# Nanobody variants against tropinone reductase I

The target is tropinone reductase I from Pentapetalae.

Target sequence: MTALVTGGTRGIGHAVVEELAELGATVYTCSRNEEALNKCLQEWSVKGFKVNGCVCDVSSRPQRVKLIQNVSSAFHGKLNILVSSITPM

Starting nanobody, numbered sequentially along the chain: QVQLVESGGGLVQAGGSLRLSCAASGSTYPIYLMGWYRQAPGKQREVVATSIGSGIEVYADSVKGRFTISRDNDKNTVDLQMNNLKPEDTADYYCRALDAPSPDDYLDYWGQGTQVTVSS

In silico complex, binder last:
């Protein structure tokens, strides 16, 4: 099971990344803050969670395009779940 | 504030079924994430199933094909249909809600739990 969670280094996005990873998902995430992303990725790696990510400002179309390319490469074109932290329920 | 009340727990024989229900009150809009967790005696609490937004439902491998999570956003309820129950499903079951008033902030709520006992 593969998932993309945008904005996964804080707030609701961080909680979603951890919940999906605990359920056994392979998660890709992003953040505008490189330092926060690197800290989170290291912490998740120590916990044994399968999480990767890249720096991305999702308000930028060129950066969204690159994000999708990175996700497609990491998941070999198979994305099952997309969660946007900027979309409330 | 959101308050969560679980119901539907009880004693059931292996192979049987139970339906858990969780009602969330205090919110005027759909709650971002609602899920079910469980904690067996002497073990850490673990996620069983989660419902995120509209249409995303994810299950732990140990319950796939046996449990079904469903959500009613109009009532802010989340149910867990548990079929083909096994003794290892014996646990306290907790409802969790993450209310997300903004993308940068969220509120994490837990119910008090409902006990499920599966006898062999």
């Amino acid at each position: 099971m593969t998932a993309l969670v945008t904005g996964g280094t804080r707030g609701i996005g961080h909680a979603v990344v951890e919940e999906l990873a605990e359920l056994g998902a392979t998660v890709y995430t992003c953040s505008r803050n490189e330092e926060a992303l690197n800290k989170c990725l290291q912490e998740w790696s120590v916990k044994g969670f399968k999480v990767n990510g890249c720096v991305c400002d999702v308000s930028s179309r060129p950066q969204r395009v690159k994000l999708i390319q990175n996700v497609s490469s990491a998941f070999h074109g198979k994305l099952n779940i997309l969660v946007s932290s900027i979309t409330p329920m | 504030q959101v308050q969560l009340v679980e119901s539907g727990g009880g004693l059931v024989q292996a192979g049987g079924s139970l339906r858990l229900s969780c009602a969330a009150s205090g919110s005027t809009y759909p709650i971002y994430l609602m899920g079910w967790y469980r904690q067996a005696p002497g073990k850490q609490r673990e996620v069983v199933a989660t419902s995120i937004g509209s249409g995303i439902e994810v299950y732990a491998d140990s319950v796939k094909g046996r449990f079904t999570i469903s959500r009613d956003n109009d009532k802010n309820t989340v149910d867990l249909q548990m079929n083909n129950l096994k003794p290892e499903d014996t646990a306290d079951y907790y409802c969790r809600a993450l209310d997300a008033p903004s993308p940068d902030d969220y509120l994490d709520y837990w119910g008090q739990g409902t006990q499920v006992t599966v006898s062999s």

All structures and binding changes here come from a computational model, and none is measured.

1. Scored Y32F, L33N and Y106F. Predicted verdict: neutral, so the starting design remains the reference. The pose changes, however. In the reference, binder Tyr32 rests on target Ile12, Leu33 on target Glu19, and Tyr106 on target Gly11, Ile12 and Ala15. Now Phe32 meets target Arg61, Pro62 and Val65, Asn33 grazes Val65, and Phe106 lies against target Ile68 and Leu82. The tie therefore says little about these replacements at the original site.

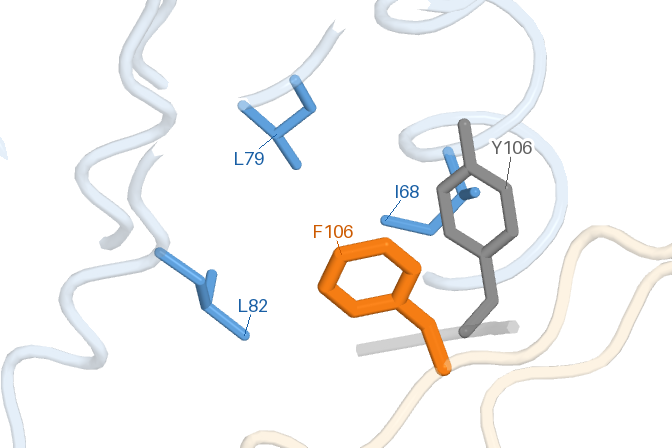
Y106F near target Ile68, Leu79 and Leu82, with the old binder laid onto the new pose (old side chain gray, new one orange, target residues blue). Dashes in these pictures mark polar contacts in a single prediction; the discussion ignores those that don't recur across predictions.

2. The binder bearing Y32V, L33Y and G53L is predicted to fall far below the reference. The model cannot place it reliably. The CDR1 replacements shrink the side chain on target Ile12 and enlarge the one beside target Glu19, while leucine displaces a CDR2 glycine with no stable contact. Poor fit or reduced loop flexibility could be responsible.

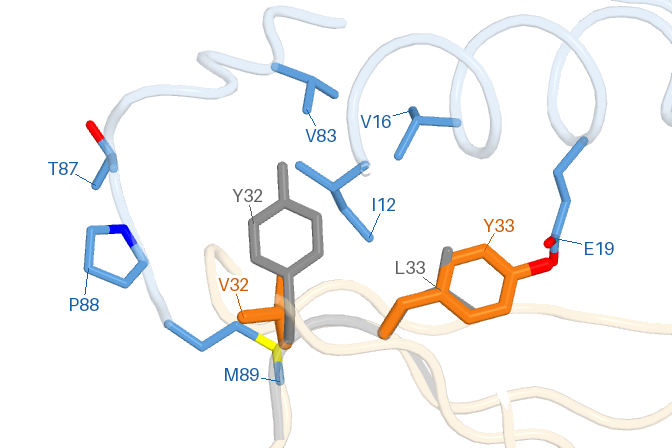
Y32V and L33Y laid onto the reference pose, near target Ile12, Val16, Glu19 and Met89.

3. Y32F on the target: probable impairment in the model. Phenylalanine keeps the contact with target Ile12, but binder Ile52 loses its packing against target Leu20. Only a hydroxyl is removed, which suggests that this group helps seat the binder in its original pose.

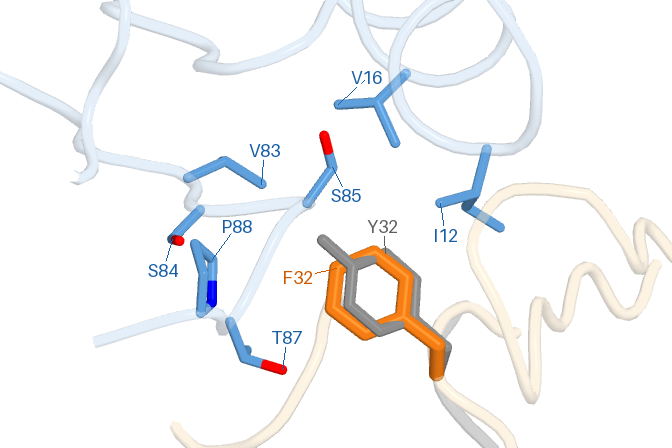
Y32F with target Ile12, Val16, Val83 and Ser84.

4. Predicted outcome of T28I: leaves the complex about as stable as before. Neither threonine nor isoleucine at this CDR1 position makes a lasting target contact, so the added hydrophobic surface apparently has nothing to cover.

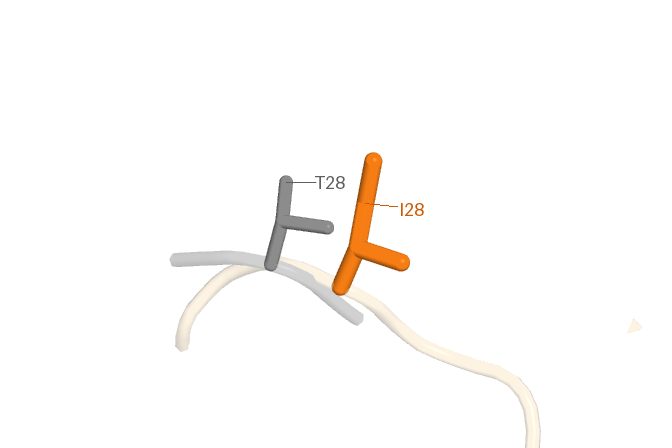
T28I, with no target residue close enough to draw.

5. The E57R variant is expected to bind about as well as the reference. This CDR2 side chain stays off the target before and after, which probably explains why even a charge reversal matters so little.

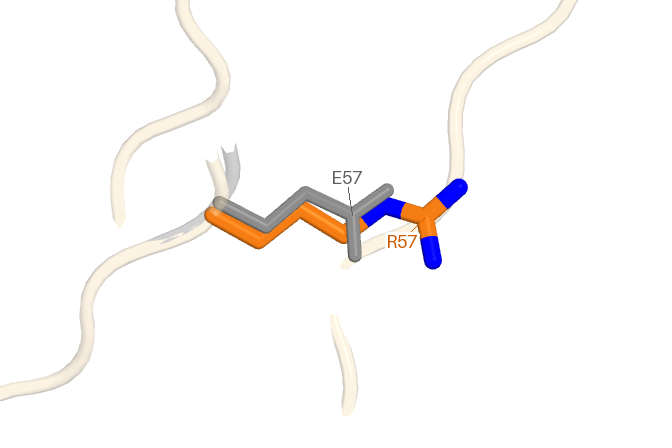
E57R, with no target residue in range.

6. Scored R96V and Y106L. Predicted verdict: a large loss. No dependable pose emerges. Valine cannot reproduce the salt bridge from binder Arg96 to target Glu19, and leucine lacks the broad ring that Tyr106 lays over target Gly11, Ile12 and Ala15. Either CDR3 change could be costly, and this variant does not separate them.

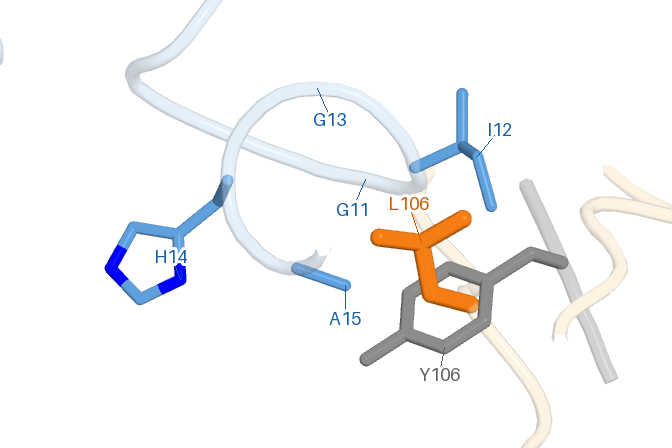
Y106L laid onto the reference pose, beside target Gly11, Ile12 and Ala15.

7. The binder bearing G53F, L98V and D104E greatly underperforms the reference in the prediction. Its placement is uncertain. Valine shortens the side chain that reaches target Ile12, and glutamate keeps the charge but lengthens the salt-bridge partner of target Arg10. Binder Gly53 again gives way to a bulky residue, though never in isolation, so the cause remains open.

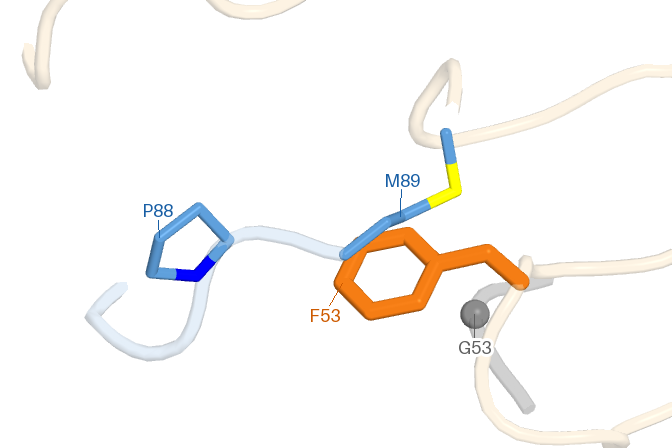
G53F laid onto the reference pose, near target Pro88 and Met89.

8. I52V on the target: probable severe impairment, as modelled. Binder Ile52 in CDR2 sits against Leu20 on the target helix, and with valine the model finds no convincing pose. The replacement removes just one methylene group, suggesting that this hydrophobic contact needs the full reach of isoleucine.

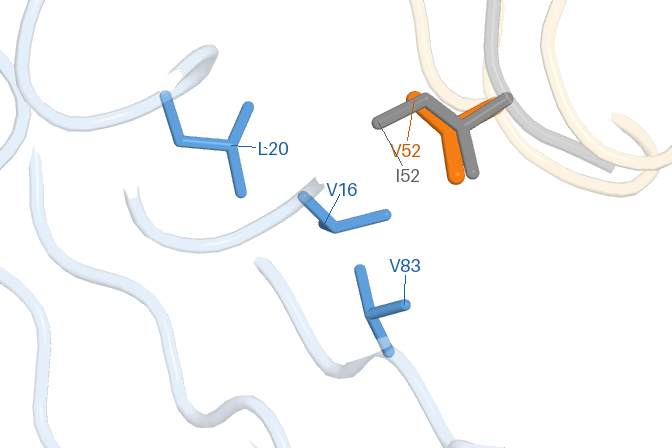
I52V with target Val16, Leu20 and Val83.

9. Predicted outcome of Y32F with D105Y: destabilizes the complex. Phe32 retains target Ile12 and adds Val16, while binder position 105 has no settled contact as either residue. These contacts do not explain the loss, but it agrees with the result for Y32F alone.

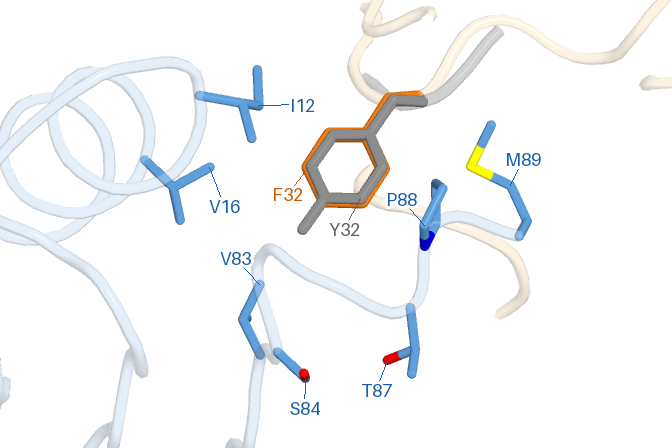
Y32F with target Ile12, Val16, Ser84 and Met89.

10. The G53Y, L98P and P103F variant is expected to bind far worse. It has no reliable pose. Of the original binder residues, only Leu98 holds a consistent contact, with target Ile12. Proline there may both remove that packing and distort CDR3, although either new aromatic ring could also contribute.

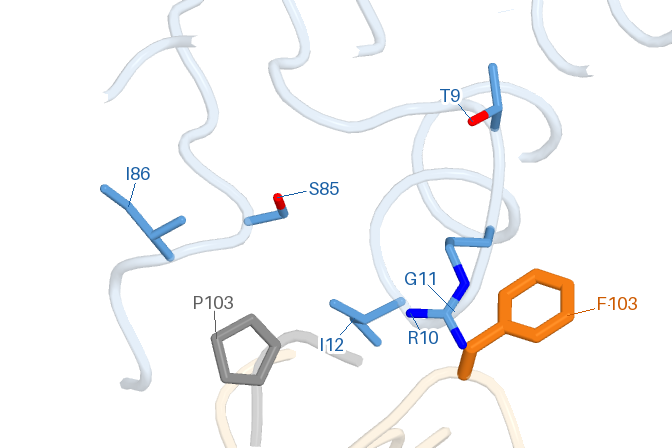
P103F laid onto the reference pose, near target Arg10, Gly11, Ile12 and Ser85.

11. Scored S102D. Predicted verdict: gain, and this variant becomes the reference. Neither serine nor aspartate at this CDR3 position engages the target steadily, so direct contacts do not account for the result. The added negative charge might influence loop shape or longer-range electrostatics.

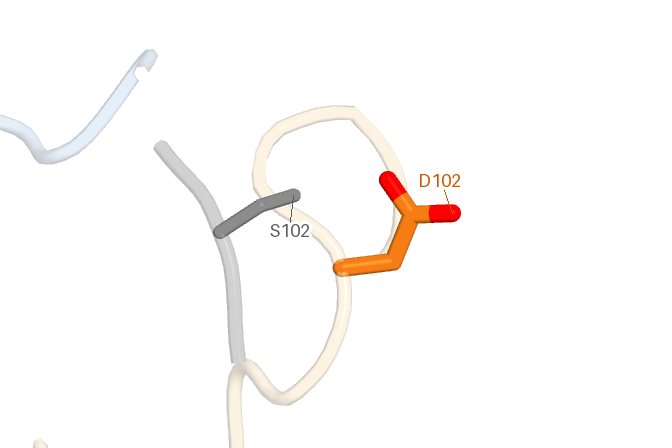
S102D, with no target residue near enough to show.

12. The binder bearing P103Y and D105Y is predicted to outperform the reference, and both replacements carry forward with S102D. Binder Pro103 only brushes target Gly11, Ile86 and Thr87. Tyr103 fits against target Gly7, Ile12, Gly13 and Ser85, hydrogen-bonds to the Thr6 backbone, and forms a main-chain hydrogen bond with the Ile12 backbone. Tyr105 skims target Gly11, where Asp105 has no stable contact, and binder Tyr32 loses a hydrogen bond that the previous reference makes to the target Ser84 backbone. A ring with a polar tip plausibly suits this glycine-rich stretch, where backbone is accessible, but the gain belongs to the pair, since neither replacement is tested alone.

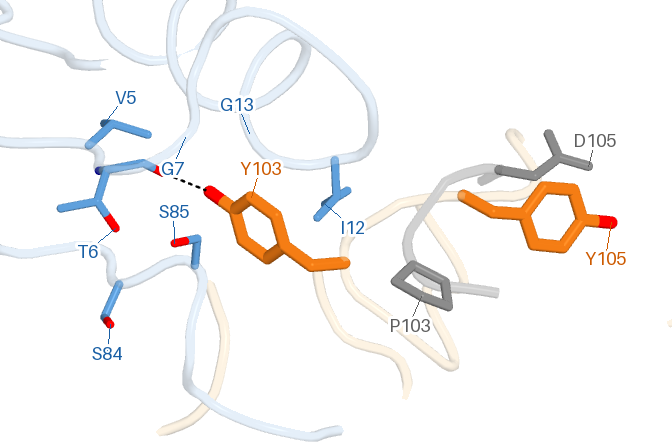
P103Y and D105Y with target Thr6, Gly7, Ile12, Gly13 and Ser85.

13. S54E on the target: probably a wash in the model, and it is not kept. This CDR2 position has no persistent contact in either form. Elsewhere, binder Tyr103 gains packing with target Ile86 and Thr87 but loses Gly13 and the hydrogen bond to Thr6, changes that may offset each other.

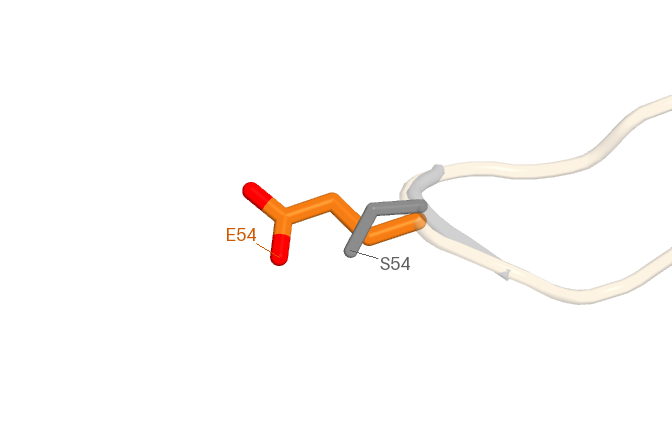
S54E, with no target residue close enough to draw.

14. Predicted outcome of V58Y: strongly destabilizes the complex. Binder Val58 nestles among target Met1, Leu20 and Leu23, whereas the tyrosine variant cannot be positioned with confidence. This hydrophobic patch probably has too little room for a large ring carrying a hydroxyl.

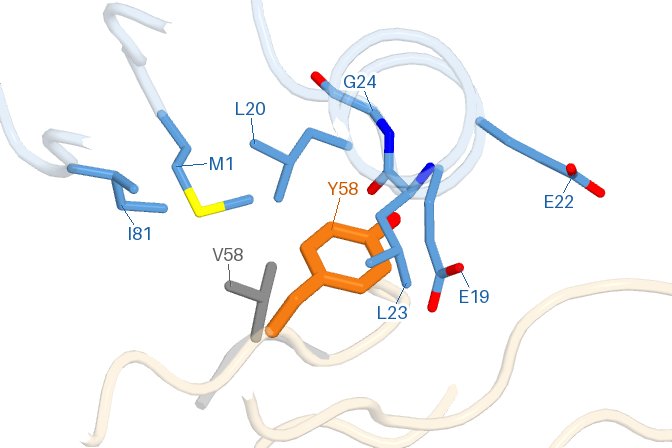
V58Y laid onto the reference pose, among target Met1, Leu20, Leu23 and Ile81.

15. The A100L variant is expected to bind much worse. Binder Ala100 touches target Ile12, and leucine leaves no trustworthy pose. Binder Tyr32, Leu98, Tyr103 and Tyr106 already gather around Ile12, so a longer side chain may crowd the cluster.

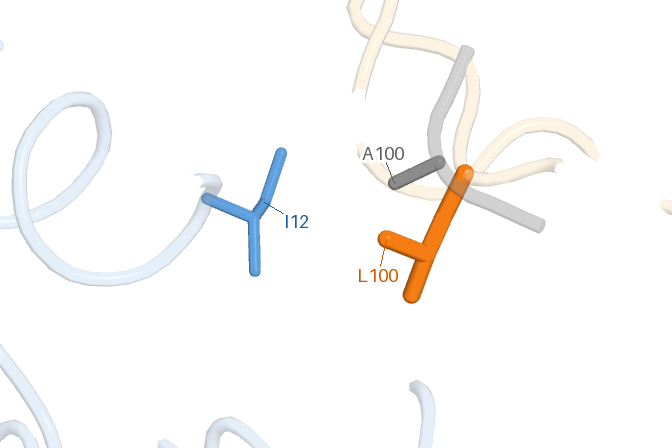
A100L beside target Ile12.

16. Scored S54E, D99E and L107Y. Predicted verdict: gain, and all three enter the reference. None of these positions contacts the target consistently, before or after. Binder Ile52 picks up target Val16, while Ala100 eases away from target Ile12, suggesting an indirect adjustment of the loops. S54E alone is neutral, so the gain seems to need one or both CDR3 replacements, possibly together with it.

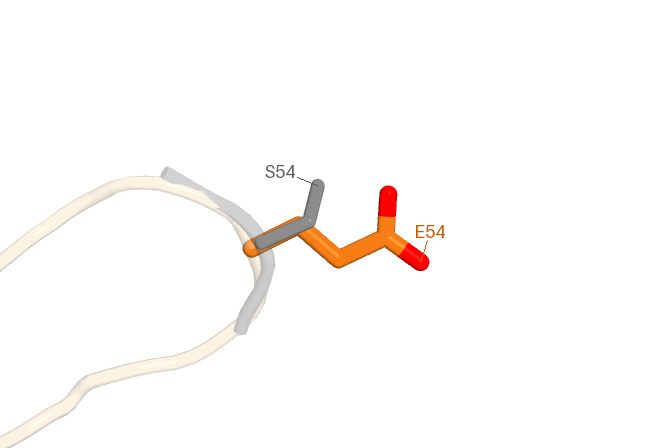
S54E, with no target residue within drawing range.

17. The binder bearing Y32M, Y59W and A100I is predicted to underperform the reference by a wide margin. Tyr32 covers target Ile12, Val16 and Met89, but methionine keeps only Ile12. Trp59, like the tyrosine before it, scarcely reaches target Leu23. Ile100 presses on target Ile12, which alanine only grazes. Meanwhile binder Ile52 loses target Val16, and Tyr103 loses target Gly7 and its hydrogen bond to Thr6. Extra bulk at position 100 may displace neighboring contacts, consistent with A100L, though the other replacements could share the blame.

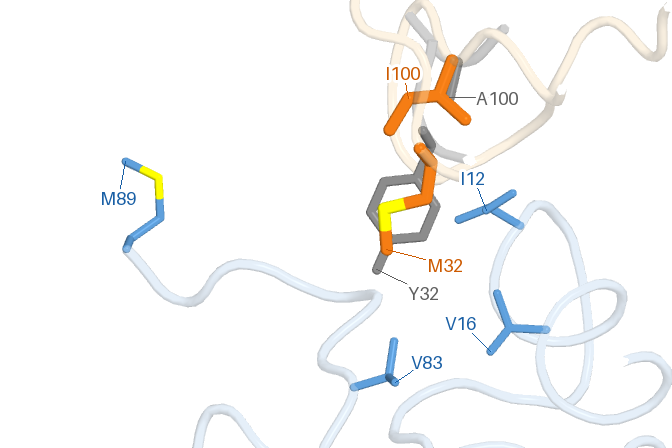
Y32M and A100I with target Ile12, Val16, Val83 and Met89.

The best design overall is variant 16, carrying S54E, D99E, S102D, P103Y, D105Y and L107Y. It is predicted to bind far better than the starting nanobody, with moderate confidence in the modelled interface.

Final sequence: QVQLVESGGGLVQAGGSLRLSCAASGSTYPIYLMGWYRQAPGKQREVVATSIGEGIEVYADSVKGRFTISRDNDKNTVDLQMNNLKPEDTADYYCRALEAPDYDYYYDYWGQGTQVTVSS

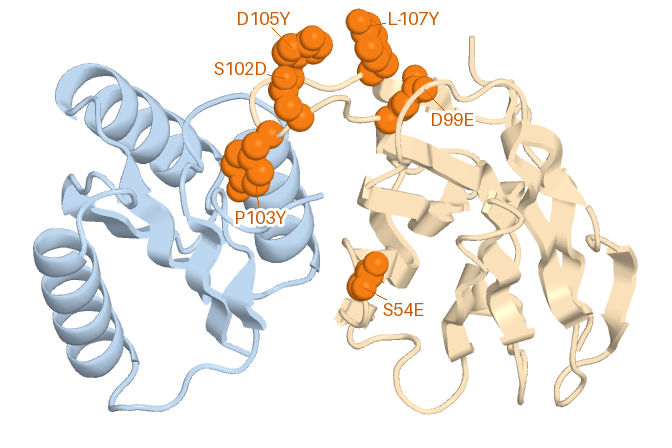
The whole final complex, with the target pale blue, the binder pale orange and side chains that differ from the start as orange spheres.

The predictions favor a binder that fits closely along the target helix from Ile12 to Leu23. Target Ile12 takes aromatic and aliphatic packing from binder Tyr32, Leu98, Tyr103 and Tyr106, with tyrosine preferred to phenylalanine at position 32 in this pose. Around target Leu20, size appears critical: isoleucine suits binder position 52, and compact valine suits position 58. Target Glu19 receives a salt bridge from binder Arg96 and hydrogen bonds from Tyr37 and Thr50, while target Arg10 pairs with binder Asp104. These polar contacts are present in both the starting and final designs, though none is tested alone.

The favored CDR3 also has aspartate at 102 and tyrosines at 103 and 105, with Tyr103 reaching the backbone of the target's glycine-rich stretch. Binder Glu54, Glu99 and Tyr107 help as a group, apparently indirectly. The predictions argue against shortening Ile52, enlarging Val58 or Ala100, or removing the Tyr32 hydroxyl. Bulk at position 53 and replacement of Arg96 or Leu98 also look unfavorable, although that evidence comes only from combined replacements.